A minibinder for a Roadblock/LAMTOR2 domain

The target is a Roadblock/LAMTOR2 domain-containing protein from Myxococcota, or possibly one domain of it: MQEILQRIVDRTPGAQGAILMGFDGIPVLQAEAPSPKVDIEAVAMEFSFRFIELVKAAEALELGTIHDVTIKTDAGVVIARVLSEDYFACVFLDDPAYLGKGRYVLRVESVELAAQL

The starting binder has 63 residues: GLLEEYLKLANDPGKFFEAMKILSKMSDEELREVAKYSPIARSHAETVREARREGFLDDLINP

Predicted complex (target, then binder):
Amino acid sequence: MQEILQRIVDRTPGAQGAILMGFDGIPVLQAEAPSPKVDIEAVAMEFSFRFIELVKAAEALELGTIHDVTIKTDAGVVIARVLSEDYFACVFLDDPAYLGKGRYVLRVESVELAAQL
Amino acid sequence: GLLEEYLKLANDPGKFFEAMKILSKMSDEELREVAKYSPIARSHAETVREARREGFLDDLINP
């Protein structure tokens, strides 16, 4: 799992960190860029409380499964992908120009992450 | 041509997968020329070549 998170960071220009976390806010593993601009654990934990509410809203509206969430802010982009009922993977990018690649890399690498859970 | 079509999309992150579709029709030699245009174009060309090598091209162009 550590190598997978490191690949996400290494292959995504602007990636500051990638983390595997439970929806309860409990981290599993993380990888960071050199001298990261954000604390990926803090970012993921804070948003995890909001992600579970989005899952519940989708269920209540009969929209089915949420697969991913993208949050663009002035400081960068949070990209999260749901791996199971219990876990998500999250990456923070400081350059929104690479958002598309970030979503692609996270989607592809998430298959292997989910398989190891 | 394909290069002109790609360049219209290259700097729009919201059109990443459309840009990948265009680049996926190019040869490795053509992708090396694309990579010279900007850091973003280099990242795009490398992404296509990585996807080809690793067997993820369909995932790249059919999101």

All structures here are computed, and each mutation's effect is inferred from them rather than measured.

The site centers on a target loop bearing A97 and Y98 and the helix that follows, which presents G100, K101, Y104, R107 and V108. R11 joins from another helix, so the surface mixes nonpolar patches with positive charges. The starting binder meets the loop with P13, I40 and S43, and the helix with F16, F17, T47, F56 and L60, while its acidic E50, E54 and D59 lie by the basic residues. Each design below mutates the running best, which at first is the starting binder.

The predicted effect of L60G on binding is detrimental. L60, in binder helix 5, lies against the ring of target Y104, and with glycine there the binder cannot be placed reliably. Glycine removes the nonpolar side chain and also tends to loosen helices, so either loss could be responsible.

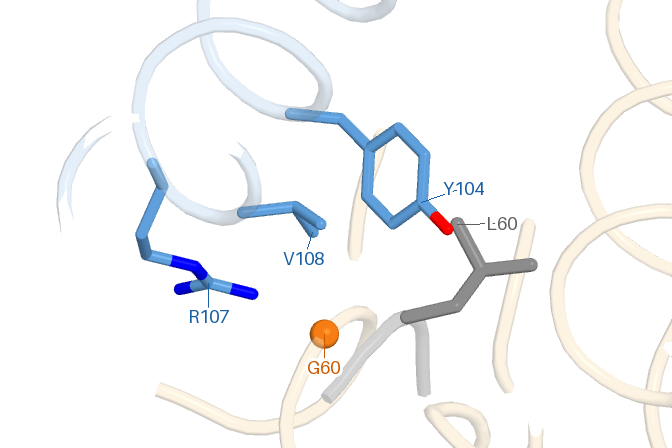
L60G beside target Y104, R107 and V108, with the old side chain gray, the new residue orange and target residues blue. The close-ups each come from a single predicted structure, whose polar contacts are dashed; the text counts only contacts that most of the models share.

As a variant of the running best, F16Q with E54W is predicted to be a weaker binder. F16, in binder helix 2, covers target G100, K101 and Y104, while E54, in helix 4, forms a salt bridge with target R11. The variant has no dependable binding geometry. It gives up both an aromatic contact and a charge pair, and their costs cannot be separated.

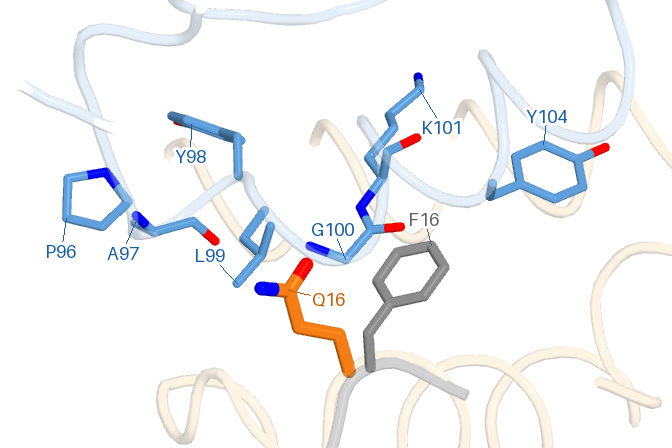
F16Q laid onto the earlier pose, near target G100, K101 and Y104.

With P13Y and S43Q applied, binding is expected to be reduced. P13, in a binder loop, rests on target A97, and S43, in helix 4, sits against target Y98. Both replacements are larger and may crowd the target loop, although the modelled complex is too uncertain to show this.

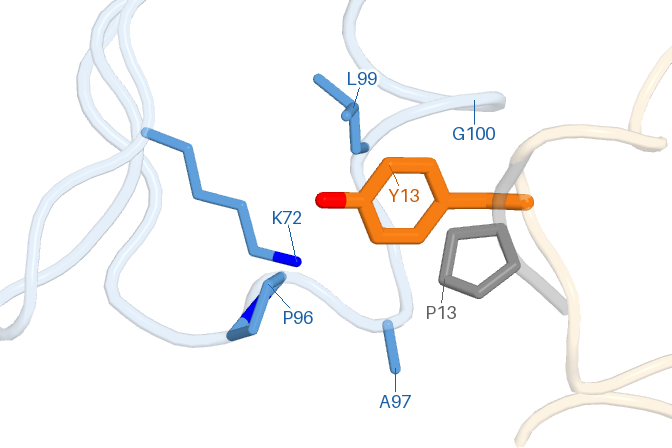
P13Y laid onto the earlier pose, near target P96, A97 and L99.

The computed effect of E50D on binding is neutral. E50, in binder helix 4, forms a salt bridge with target K101, whereas the shorter aspartate makes no lasting contact. The bridge therefore seems to contribute little, as is common for charge pairs that compete with water. The mutation is not kept.

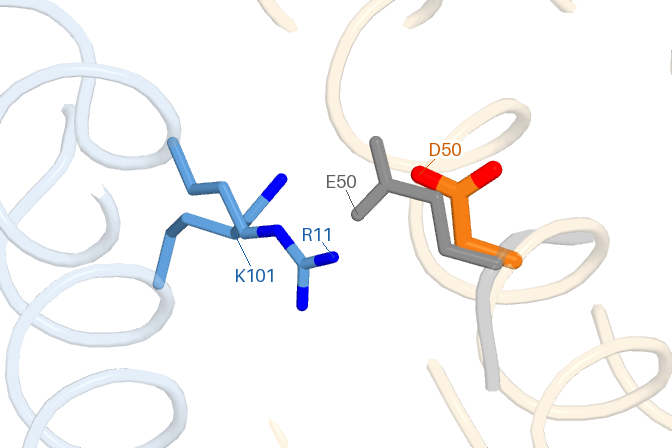
E50D with target R11 and K101.

As a variant of the running best, F56I is predicted to be about equally effective. At this position in binder helix 5, isoleucine leans on target V108 just as phenylalanine does, suggesting that the contact needs no aromatic ring. The running best retains F56.

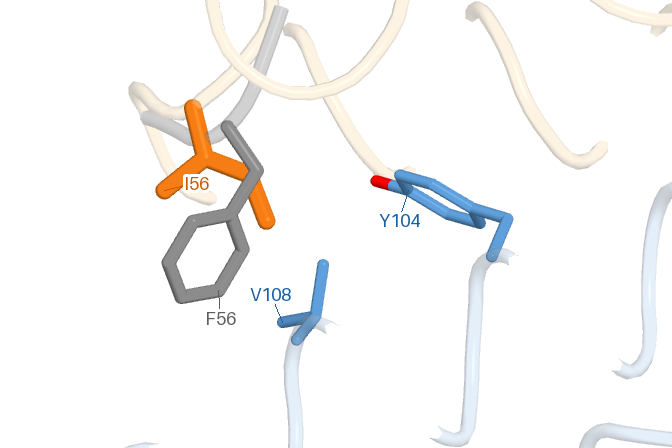
F56I with target Y104 and V108.

With I40F applied, modelled binding is reduced. I40, in binder helix 4, fits against target A97 and Y98, and the variant finds no well-defined placement. Since phenylalanine is also hydrophobic, its greater size or flat shape is the likelier problem.

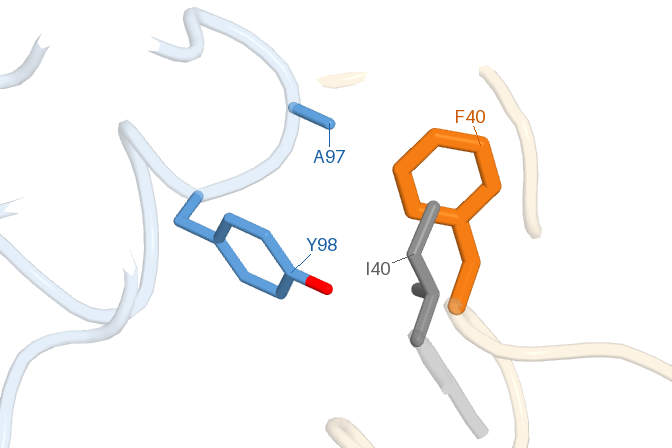
I40F with target A97 and Y98.

The predicted effect of T47Q on binding is detrimental. T47, in binder helix 4, hydrogen-bonds to target K101 while nestling against both K101 and Y104. Glutamine can form hydrogen bonds too, yet the complex becomes uncertain. A long, flexible side chain probably cannot reproduce threonine's compact pairing of hydroxyl and methyl groups.

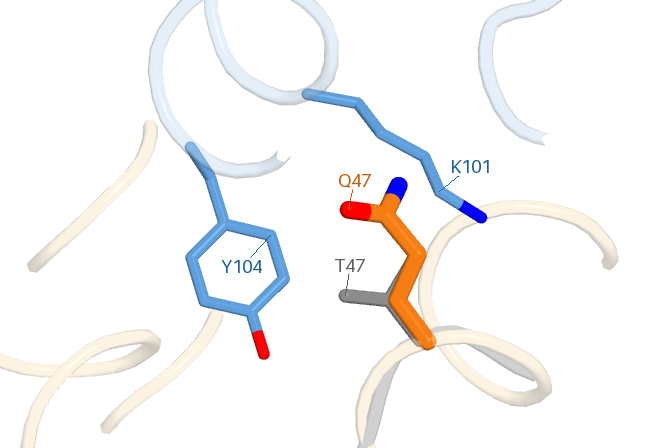
T47Q laid onto the earlier pose, near target K101 and Y104.

The variant carrying F16H and I40V is expected to be a weaker binder. Histidine offers a smaller, more polar ring to target G100, K101 and Y104, and valine offers one carbon fewer to target A97 and Y98. No trustworthy arrangement emerges, and either mutation could be the cause.

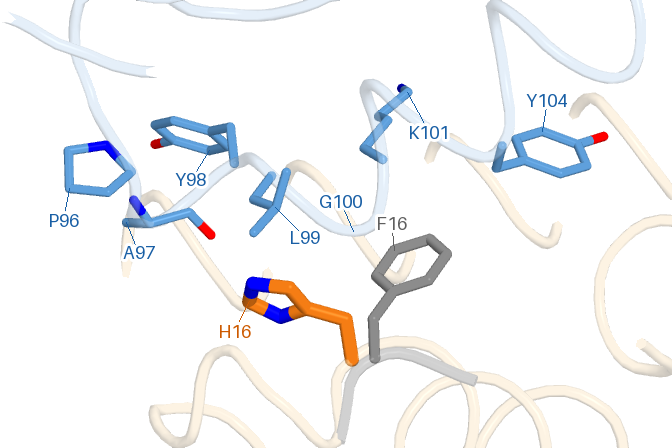
F16H laid onto the earlier pose, near target G100, K101 and Y104.

With G14Y and D59E applied, predicted binding is greatly enhanced. G14, in a binder loop, has no regular partner, but tyrosine there reaches target L99, and neighboring binder P13 now touches L99 too. In helix 5, E59 keeps the backbone hydrogen bond that D59 makes with target R107, while the bridge from binder E50 to target K101 disappears. Covering the nonpolar L99 is a plausible source of the gain, though neither mutation is tested alone. This design becomes the running best.

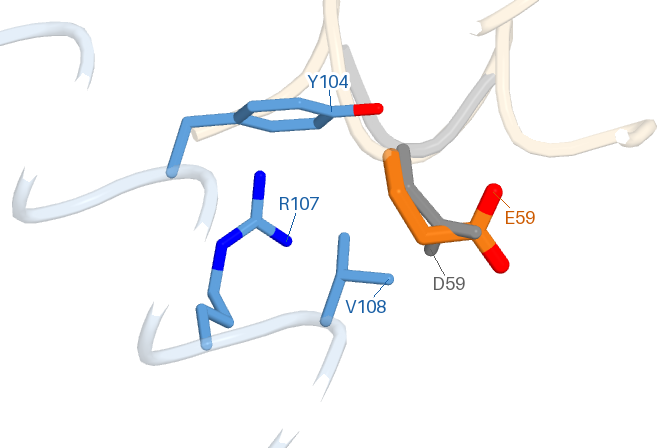
D59E with target Y104, R107 and V108.

The computed effect of F16T with T47Q on binding is severely detrimental. The binder gives up the ring over target G100, K101 and Y104 along with the threonine bonded to K101, and its position becomes indeterminate. T47Q is already unfavorable alone in the starting binder, so the share due to F16T is unknown.

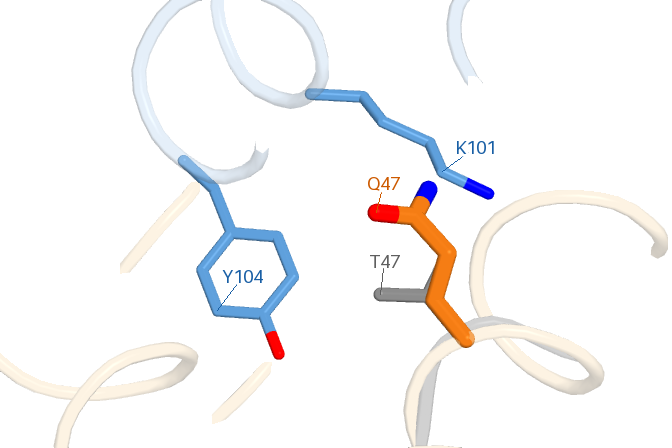
T47Q in the double mutant, laid onto the earlier pose near target K101 and Y104.

As a variant of the running best, F16R with A51R is predicted to be a far weaker binder. Binder F16 lies against target G100, K101 and Y104, and A51, in helix 4, only grazes Y104. The variant cannot be placed with any certainty. Two long, positive side chains near target K101 could bring both crowding and repulsion.

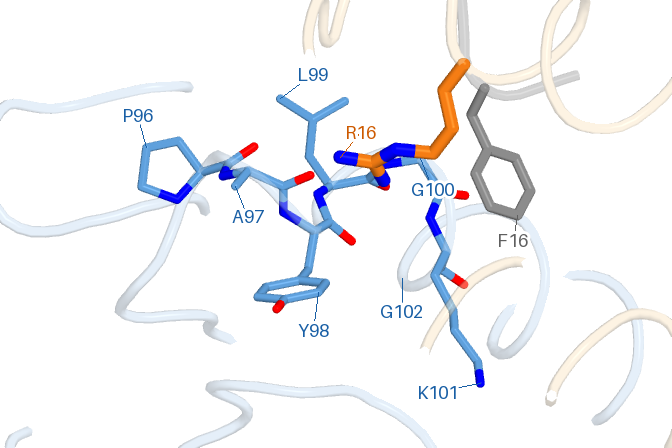
F16R laid onto the earlier pose, near target L99, G100 and K101.

With T47D applied, binding is expected to be sharply reduced. Aspartate might seem a natural partner for target K101, but threonine's contacts with K101 and Y104 give way to an unresolved interface. Aspartate lacks the methyl group and is costly to strip of water. Together with T47Q, this suggests that close fit matters here as well as polarity.

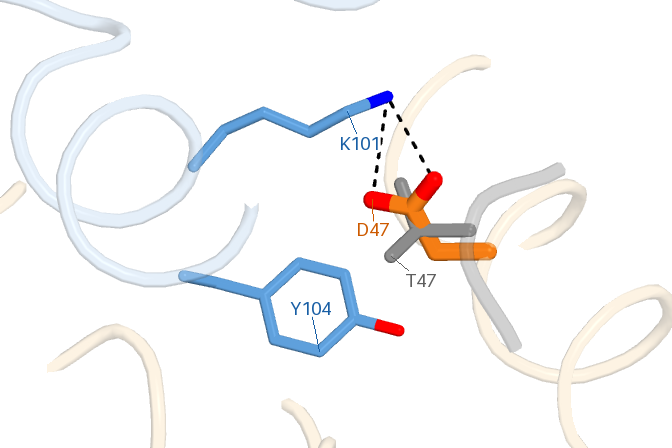
T47D with target K101 and Y104.

The predicted effect of P13D on binding is detrimental. The binder trades proline's contacts with target A97 and L99 for a salt bridge to target K72, and its Y14 also leaves L99. Binder E50 regains its bridge to target K101. Two added charge pairs apparently fail to repay the loop's lost nonpolar contacts.

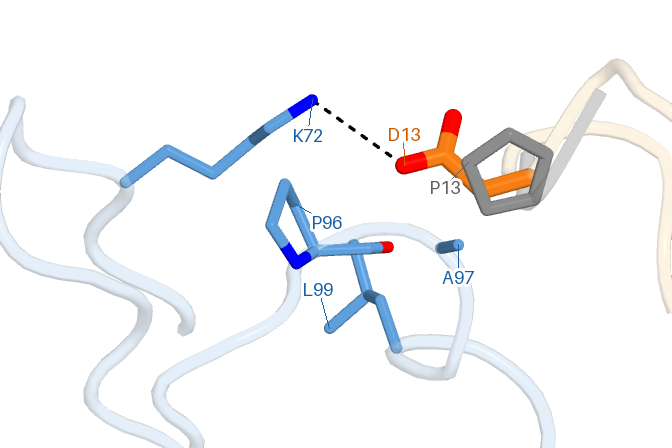
P13D with target K72, A97 and L99.

As a variant of the running best, F56I with E59Q is predicted to be a stronger binder. Where F56 presses on target V108, I56 only brushes V108 and Y104. Q59 preserves the backbone hydrogen bond with target R107, which evidently needs no negative charge, and binder E50 again pairs with target K101. These contacts do not readily explain the gain. The earlier neutrality of F56I points toward E59Q or the combination, but that test has a different background. Both mutations are carried forward.

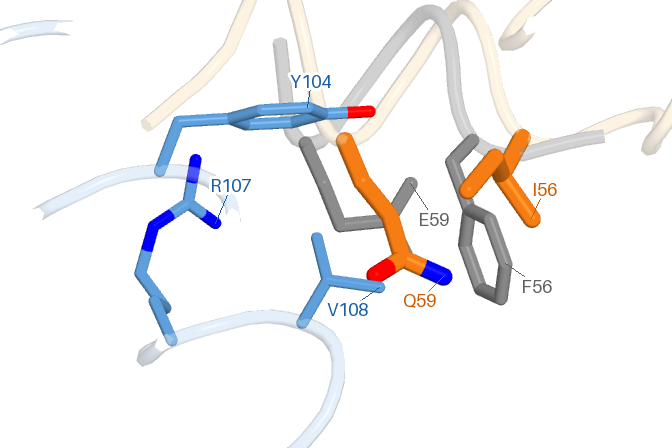
E59Q and F56I with target Y104, R107 and V108.

With F17D applied, modelled binding is enhanced. F17, in binder helix 2, lies against target Y104, whereas aspartate has no persistent partner, so the contacts do not account for the result. A negative charge may suit the generally basic site even without a direct bridge. The mutation joins the running best.

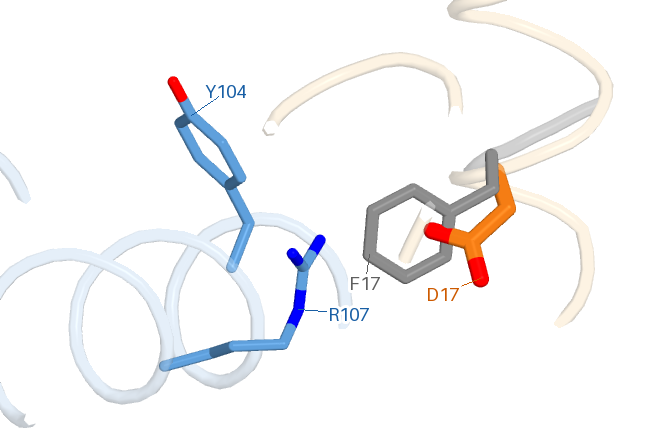
F17D with target Y104 and R107.

The computed effect of F16S with E50Q on binding is strongly detrimental. In place of phenylalanine's contacts with target G100, K101 and Y104, serine touches A97 and hydrogen-bonds to the backbone of P96. Binder E50, by now only skimming target K101, becomes a glutamine resting on Y104. The whole binder shifts: its Y14 moves to target P96, its D17 pairs with target K72, and its H44 bonds to the backbone of target A97. Binder P13 and Y14 both lose target L99, and T47 loses its hydrogen bond to K101. This fits a role for F16 in holding the binder in register, though E50Q may contribute.

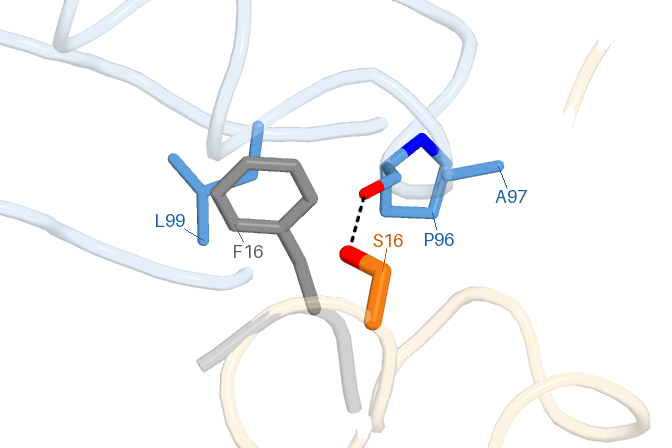
F16S near target P96, A97 and L99, with the old binder laid onto the new pose.

The variant carrying E54D and I56V is predicted to be a weaker binder. Aspartate at binder position 54 loses the salt bridge to target R11, presumably for lack of reach. Valine at 56 keeps a faint contact with target Y104 but loses the one with V108. Either shortening could explain the decline, and neither is kept.

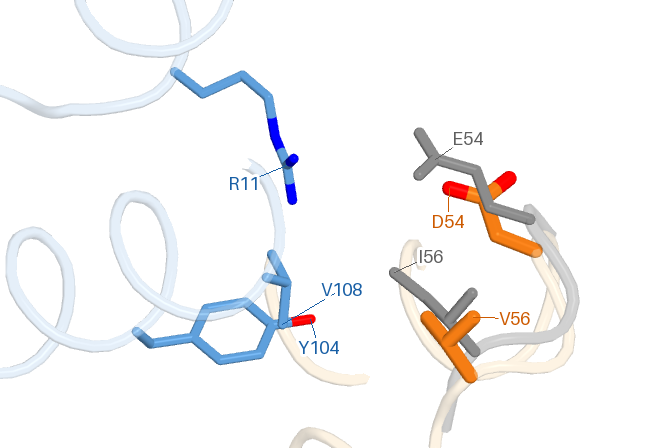
I56V and E54D with target R11, Y104 and V108.

The best design overall differs from the start by G14Y, F17D, F56I and D59Q. It has a confidently modelled interface and is predicted to bind far better than the starting binder: GLLEEYLKLANDPYKFDEAMKILSKMSDEELREVAKYSPIARSHAETVREARREGILDQLINP

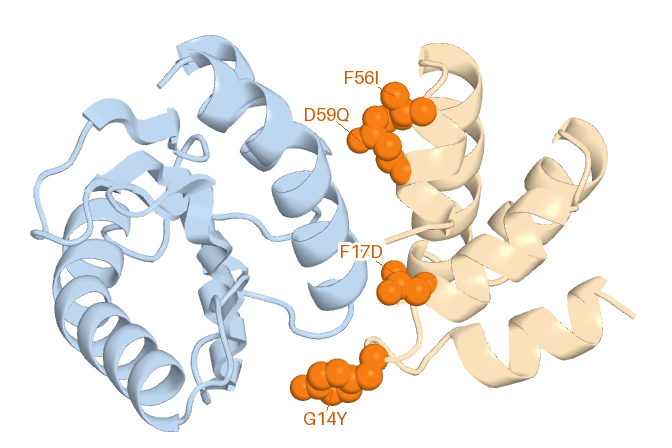
The final complex, with the target pale blue, the binder pale orange and side chains that differ from the start as orange spheres.

Against this target, the predictions favor a closely fitted, largely nonpolar center. Binder F16 covers target G100, K101 and Y104, the compact T47 hydrogen-bonds to K101, and L60 supplies an aliphatic contact with Y104. Every design that replaces F16 fares worse, although each carries a second mutation. Around the target loop, the favored binder has P13 against A97 and L99, an aromatic Y14 on L99, a branched I40 against A97 and Y98, and a small S43 beside Y98.

Elsewhere on the binder, the predictions favor a glutamate at 54 that reaches target R11, aspartate over phenylalanine at 17, and isoleucine at 56 together with a neutral glutamine at 59, where the backbone hydrogen bond with target R107 persists. They disfavor polar or charged replacements at 16, a longer or charged side chain at 47, a bulky ring at 40, glycine at 60, and salt bridges gained at the expense of covering target L99.